# Fitting a helical minibinder to an HxlR-type protein

How can a small helical protein cover a surface that mixes greasy side chains with charged and polar ones? It must shield the former from water without stranding the latter. Here a 76-residue minibinder faces that problem on an HTH hxlR-type domain-containing protein from Microbacterium sp. Leaf320. All structures and effects on binding are model predictions, untested by experiment.

Target sequence: MVRDMLALTSDRWSLVVIHALAQGPVRFSHLMSDVTGVSHRMLTQTLRRLQRDGLVARTSYPESPPRVEDELTGLGASFSQPLDAMVRWTVTHQDAIEASRDRFDS

Starting binder: PLPGETPEERKRRLRKEGVATLLRIRDAIEANQGDPGKARRVRRLYVLMMQLVLAMMARDHDAAERLIAQVDEVLA

Here is the predicted structure of the unmutated complex.
Amino acid sequence: MVRDMLALTSDRWSLVVIHALAQGPVRFSHLMSDVTGVSHRMLTQTLRRLQRDGLVARTSYPESPPRVEDELTGLGASFSQPLDAMVRWTVTHQDAIEASRDRFDS
Amino acid sequence: PLPGETPEERKRRLRKEGVATLLRIRDAIEANQGDPGKARRVRRLYVLMMQLVLAMMARDHDAAERLIAQVDEVLA
Repeated sequence: MVRDMLALTSDRWSLVVIHALAQGPVRFSHLMSDVTGVSHRMLTQTLRRLQRDGLVARTSYPESPPRVEDELTGLGASFSQPLDAMVRWTVTHQDAIEASRDRFDS
Repeated sequence: PLPGETPEERKRRLRKEGVATLLRIRDAIEANQGDPGKARRVRRLYVLMMQLVLAMMARDHDAAERLIAQVDEVLA
């Protein structure tokens, strides 16, 4: 279980989608436009995985084509908090990490 | 990539521009956080921040360059 949840941090699409949903429910079409380089298939598969893990809830409205909204569950929102902390840490320390890598690779 | 730029020059430039861009995103999120009228902009900025961090960690220079350009447009 812990290992499976930590594996989510290695899946770039899961991380991006969780961050996209952190501010509230989002239409599927808006996720498609906001997430650079994602295909319909990849976004669908990512959202299904997050639903299976209980992090995302999906609502489908009968339109043509159907309108789909996704949002973080309470569990998903609680998971997004440590993720946000890790991202902010990375942003703050990015220059130091790259300098260390440059020294090692030189 | 810039005209006449070597791969090493491109790597160095994108590292510098990427770091500067991540800091600009952070500042923009903080400036707009908590404003319900700006929720869509904040979401777009969070997505761009995550994608740029991931592209830079993977040394995916093409993705990083595209993402930096998108941040410039959002913040313009």

Each variant makes one swap in the binder and is compared with the baseline, the best design up to that point.

## 1. R15Y

Q: What does R15Y do in the binder's first helix?

A: The variant ranks about level, so the baseline stays. Arginine rests against target E98, whereas tyrosine finds no steady partner, and binder R59 loses its salt bridge to E98. New packing by binder Y46 and V47 may compensate.

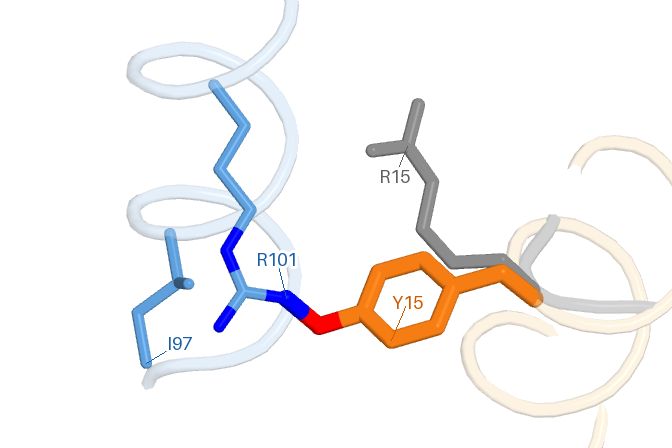
R15Y near target I97 and R101, with the old binder overlaid on the new pose: old side chain gray, new one orange, target residues blue. The close-ups each come from a single predicted structure, whose polar contacts are dashed; only those that persist from model to model count as bonds in the text.

## 2. L54R

Q: How does L54R, in the second helix, fare?

A: It ranks lower and is dropped. Leucine packs against target R12 and L15; with arginine, the binder cannot be placed reliably. A positive charge probably sits poorly beside R12 and a greasy leucine.

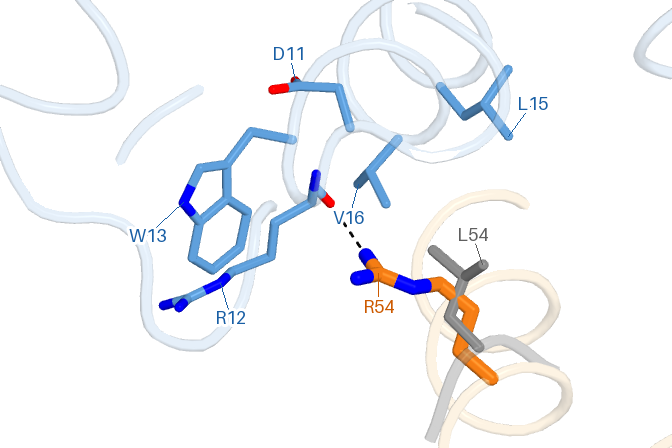
L54R with target D11, R12, W13, L15 and V16.

## 3. M50E

Q: What follows from M50E, a turn earlier in that helix?

A: The swap is predicted to impair binding and is rejected. Methionine lies against target L15, V16, H19 and V87, while the glutamate variant has no dependable pose. Burying a carboxylate in this largely nonpolar patch is probably costly.

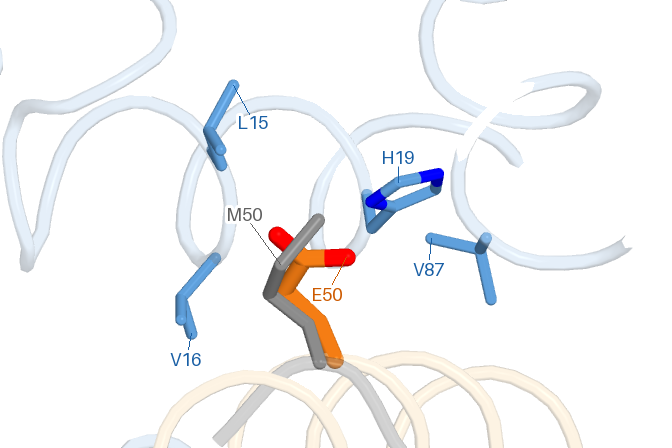
M50E with target L15, V16, H19 and V87.

## 4. L54I

Q: What about L54I, which moves the side chain's branch point?

A: Predicted binding is essentially unchanged, and leucine stays. Isoleucine keeps the contact with target R12 but loses L15. A nonpolar side chain of the same size seems sufficient.

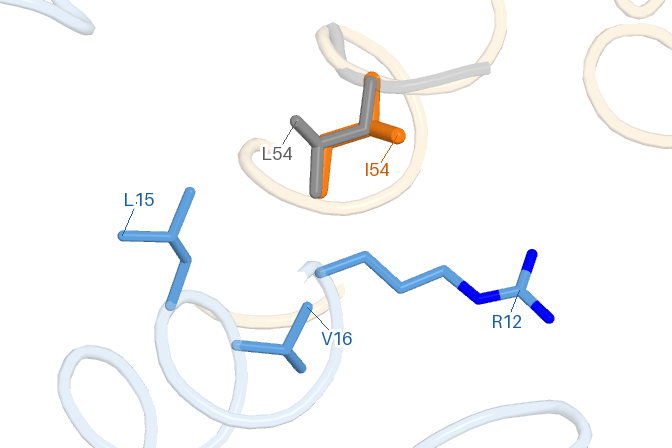
L54I with target R12, L15 and V16.

## 5. Q33M

Q: Does Q33M, in the loop after the first helix, matter?

A: The rank hardly moves, so the swap is set aside. Glutamine only grazes target Q23, and methionine packs against it. Extra contact with this polar residue apparently adds little.

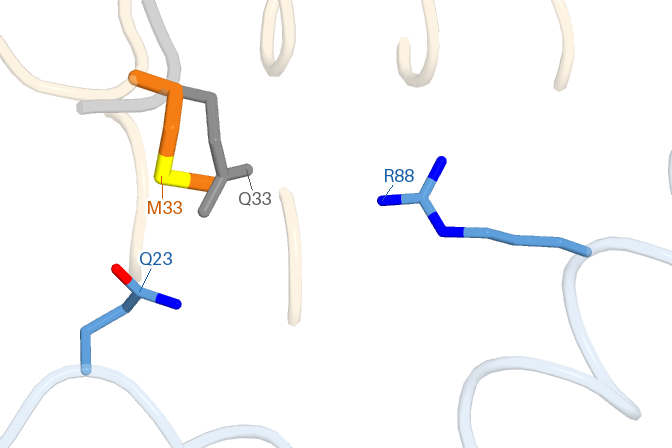
Q33M with target Q23 and R88.

## 6. R44K

Q: How does R44K, in the second helix, compare?

A: It ties with the baseline and is not kept. Arginine packs against target D34, while lysine merely brushes S33 and D34. Elsewhere, binder K11 gains a salt bridge to target D102, with no net benefit.

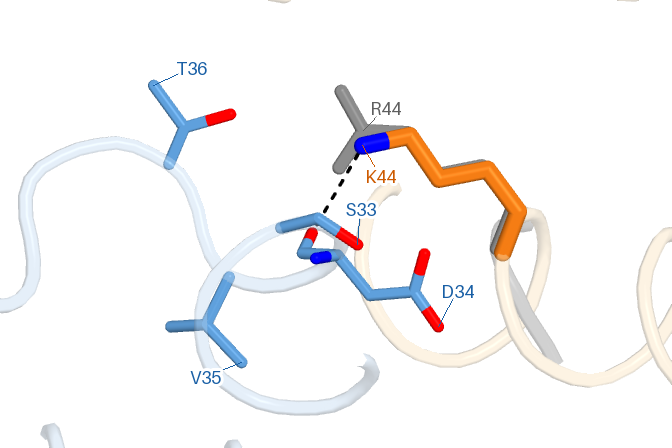
R44K with target S33, D34, V35 and T36.

## 7. V47N

Q: What happens with V47N, midway along the second helix?

A: This swap is expected to hurt, so valine remains. Valine nestles against target A20 and V35; with asparagine, the docking becomes uncertain. An amide needs hydrogen-bond partners, which those nonpolar side chains cannot offer, and that may explain the loss.

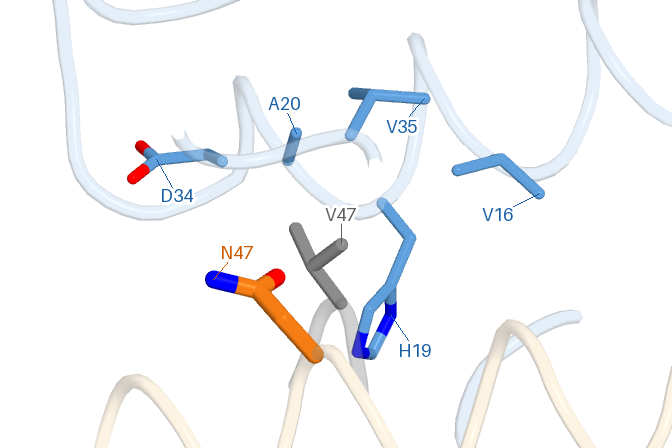
V47N with target V16, H19, A20, D34 and V35.

## 8. Q33Y

Q: What does Q33Y bring to the loop?

A: It ranks much like the baseline, which stands. Tyrosine packs on target Q23 more fully than glutamine does, and the backbone of binder A39 gains a hydrogen bond to Q23. However, binder Y46 shifts from Q23 to target H19, and binder Q51 stops packing on target T36. Gains and losses may cancel.

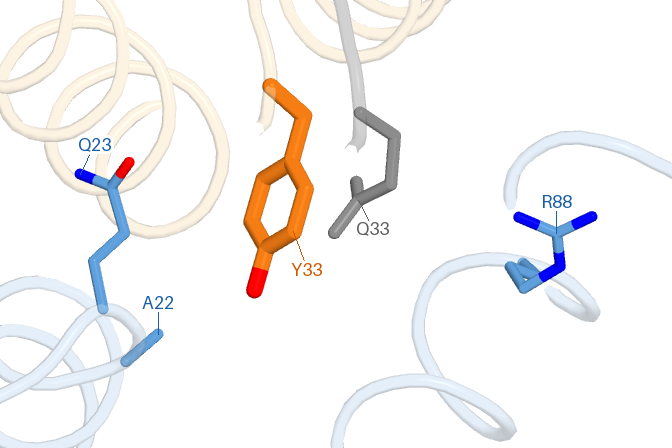
Q33Y with target A22, Q23 and R88.

## 9. Q70Y

Q: How does Q70Y play out in the third helix?

A: No real change in binding is predicted, and glutamine is retained. It packs against and hydrogen-bonds to target T36, which tyrosine scarcely reaches. That bond looks dispensable, though new packing of binder Y46 on target H19 could mask a cost.

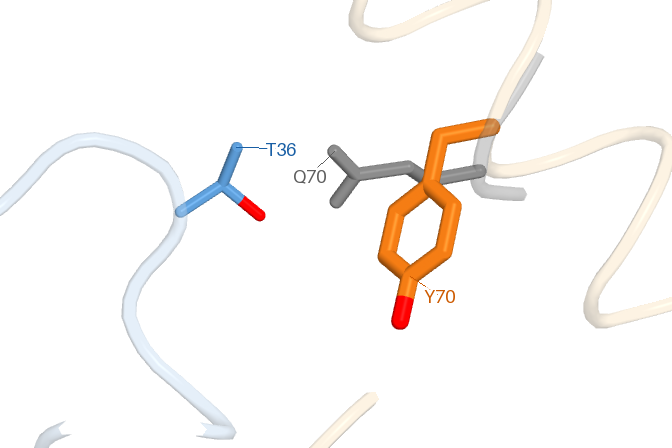
Q70Y with target T36.

## 10. R15L

Q: Where does R15L place the design?

A: About level, leaving the baseline in place. Leucine packs on target E98 as arginine does, and binder Y46 picks up target H19. Together with the tyrosine variant, this suggests that position 15 does not need a charge.

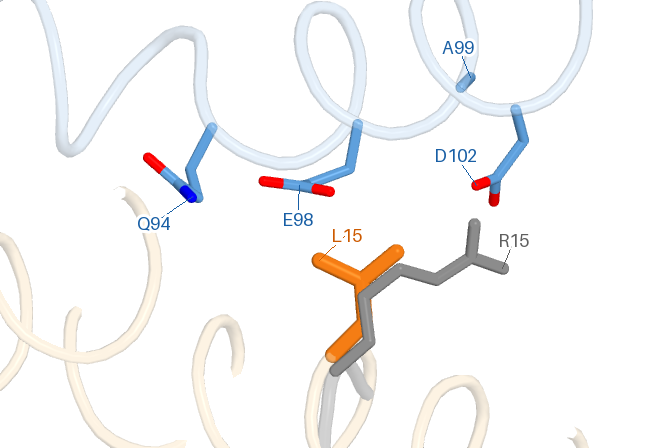
R15L with target Q94, E98, A99 and D102.

## 11. R43G

Q: What comes of R43G in the second helix?

A: The variant ranks lower and is discarded. Arginine lays its stem against target A20 and V26 and forms a salt bridge with D34. With glycine, no trustworthy binding geometry emerges. Lost packing, lost charge and a floppier helix could all contribute.

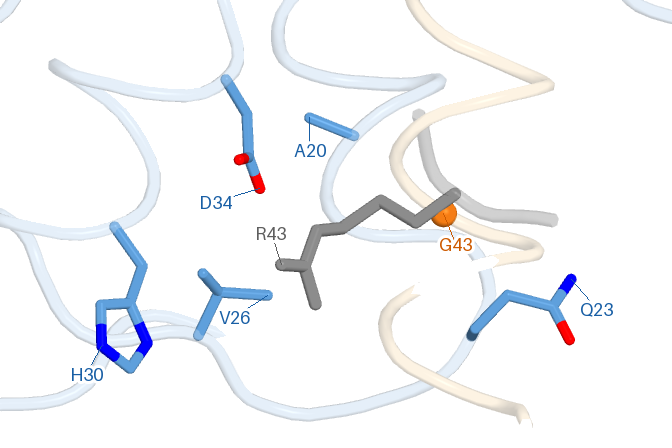
R43G with target A20, Q23, V26, H30 and D34.

## 12. L54V

Q: What is the effect of L54V?

A: Binding is predicted to be impaired, so leucine stays. Its packing against target R12 and L15 gives way to an uncertain pose. Since isoleucine is tolerated and also branches near the backbone, valine's shorter reach is the likelier problem.

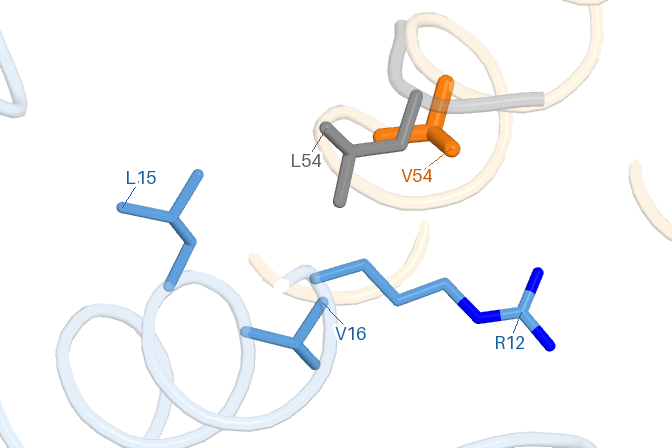
L54V with target R12, L15 and V16.

## 13. R44P

Q: How does the second helix respond to R44P?

A: The ranking is nearly unchanged, and the swap is not adopted. Proline keeps only a trace of arginine's contact with target D34. Binder R43 trades its D34 salt bridge for packing on target Q23 and hydrogen bonds to the backbone of A20 and G24. That rearrangement may offset proline's usual cost in a helix.

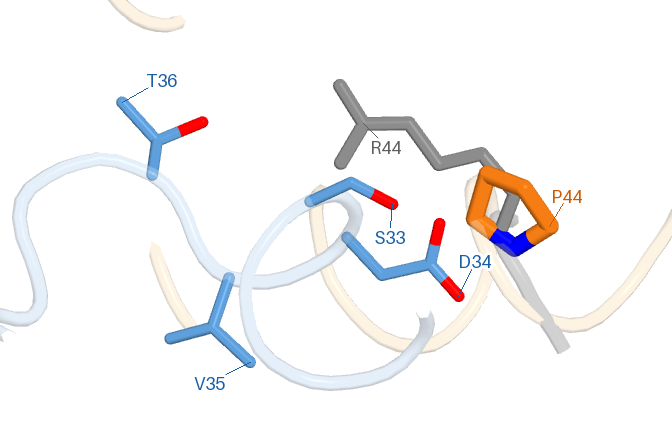
R44P with target S33, D34, V35 and T36.

## 14. E30T

Q: What difference does E30T make in the first helix?

A: Almost none to the rank, so the baseline holds. Neither side chain touches the target steadily. Elsewhere, binder K11 pairs with target D102 and binder M57 packs on target T90, without a payoff.

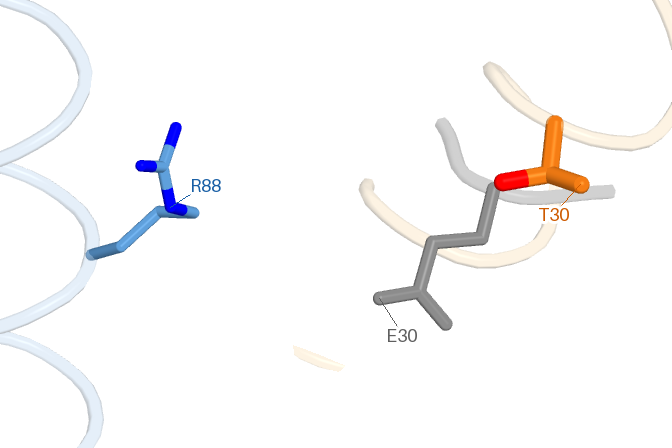
E30T with target R88.

## 15. M50L

Q: How does M50L fare in the second helix?

A: It ranks higher and becomes the baseline. Leucine keeps methionine's contacts with target L15, V16 and H19 but gives up V87. Unlike glutamate it is nonpolar, and being less flexible than methionine, it may settle in more easily. Binder Y46 also gains target H19, but it does so in several neutral variants too.

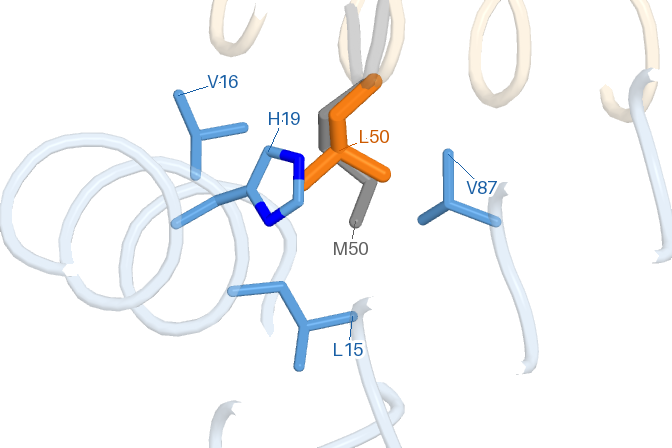
M50L with target L15, V16, H19 and V87.

## 16. Y46R

Q: What does Y46R, in the same helix, do alongside M50L?

A: It is predicted to improve binding greatly, and the new baseline carries both swaps. Tyrosine packs against target H19 and Q23. Arginine gives up Q23 but still packs on H19, hydrogen-bonds to its side chain and backbone, and forms a salt bridge with target D84. Its long, positive side chain probably satisfies polar groups that tyrosine leaves unpaired.

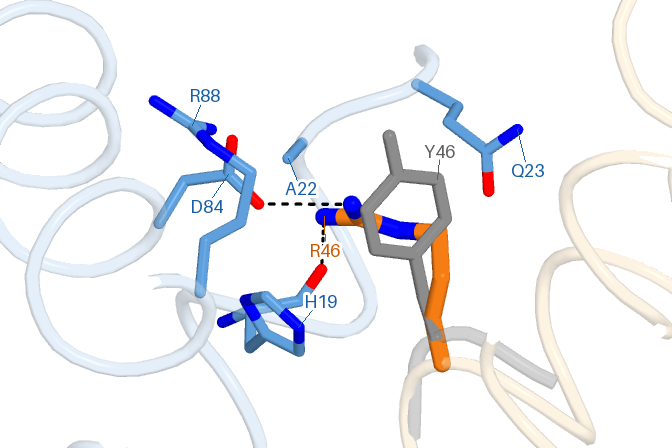
Y46R with target H19, A22, Q23, D84 and R88.

## 17. R26I

Q: What results from R26I in the first helix?

A: The variant ranks far lower and is not carried forward. Arginine has no steady target contact, while isoleucine packs on target V91. Meanwhile, binder R46 loses its hydrogen bond to the backbone of target H19 and gains one to H19 from its own backbone. R46 may be disturbed, but the contacts do not clearly explain so large a drop.

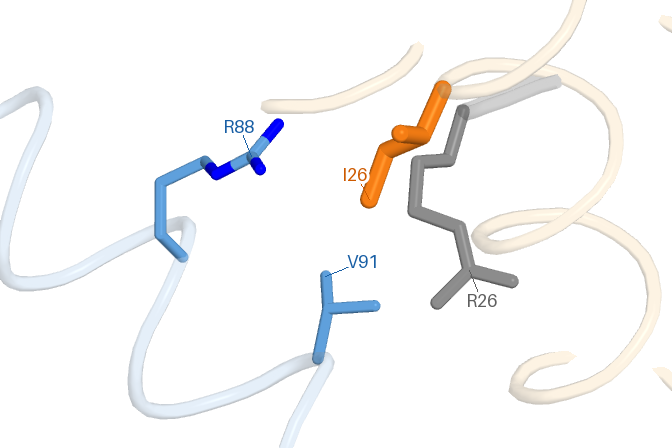
R26I with target R88 and V91.

## What this target wants

The best design combines M50L with Y46R. It ranks far higher than the start, and its interface is predicted with confidence.

Final binder: PLPGETPEERKRRLRKEGVATLLRIRDAIEANQGDPGKARRVRRLRVLMLQLVLAMMARDHDAAERLIAQVDEVLA

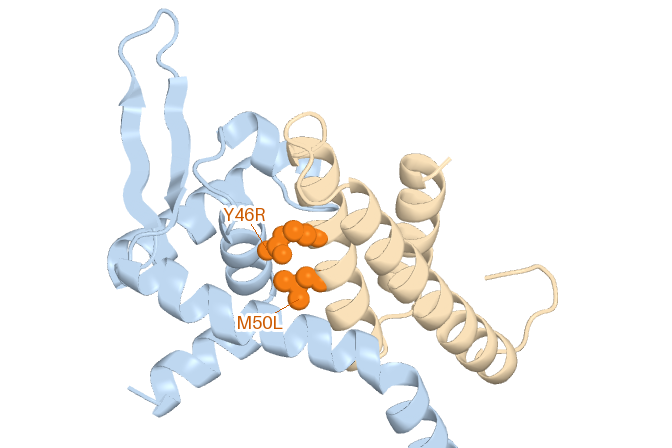
The final complex, with the target pale blue, the binder pale orange and side chains that differ from the start as orange spheres.

The predictions favor an interface carried by the binder's second helix, with a nonpolar core. They favor leucine at 50 against target L15, V16 and H19, valine at 47 against A20 and V35, and leucine or isoleucine at 54 beside R12. Next to that core, they favor arginines that both pack and pair with acids: binder R46 with target H19 and D84, and binder R43 with target A20, V26 and D34.

Binder positions 15, 30, 33, 44 and 70 tolerate the swaps tried, without gain. The changes to avoid, on these predictions, are charge at 50 or 54, a polar amide at 47, a shorter side chain at 54, glycine at 43 and isoleucine at 26. An added contact alone is no guarantee of better predicted binding.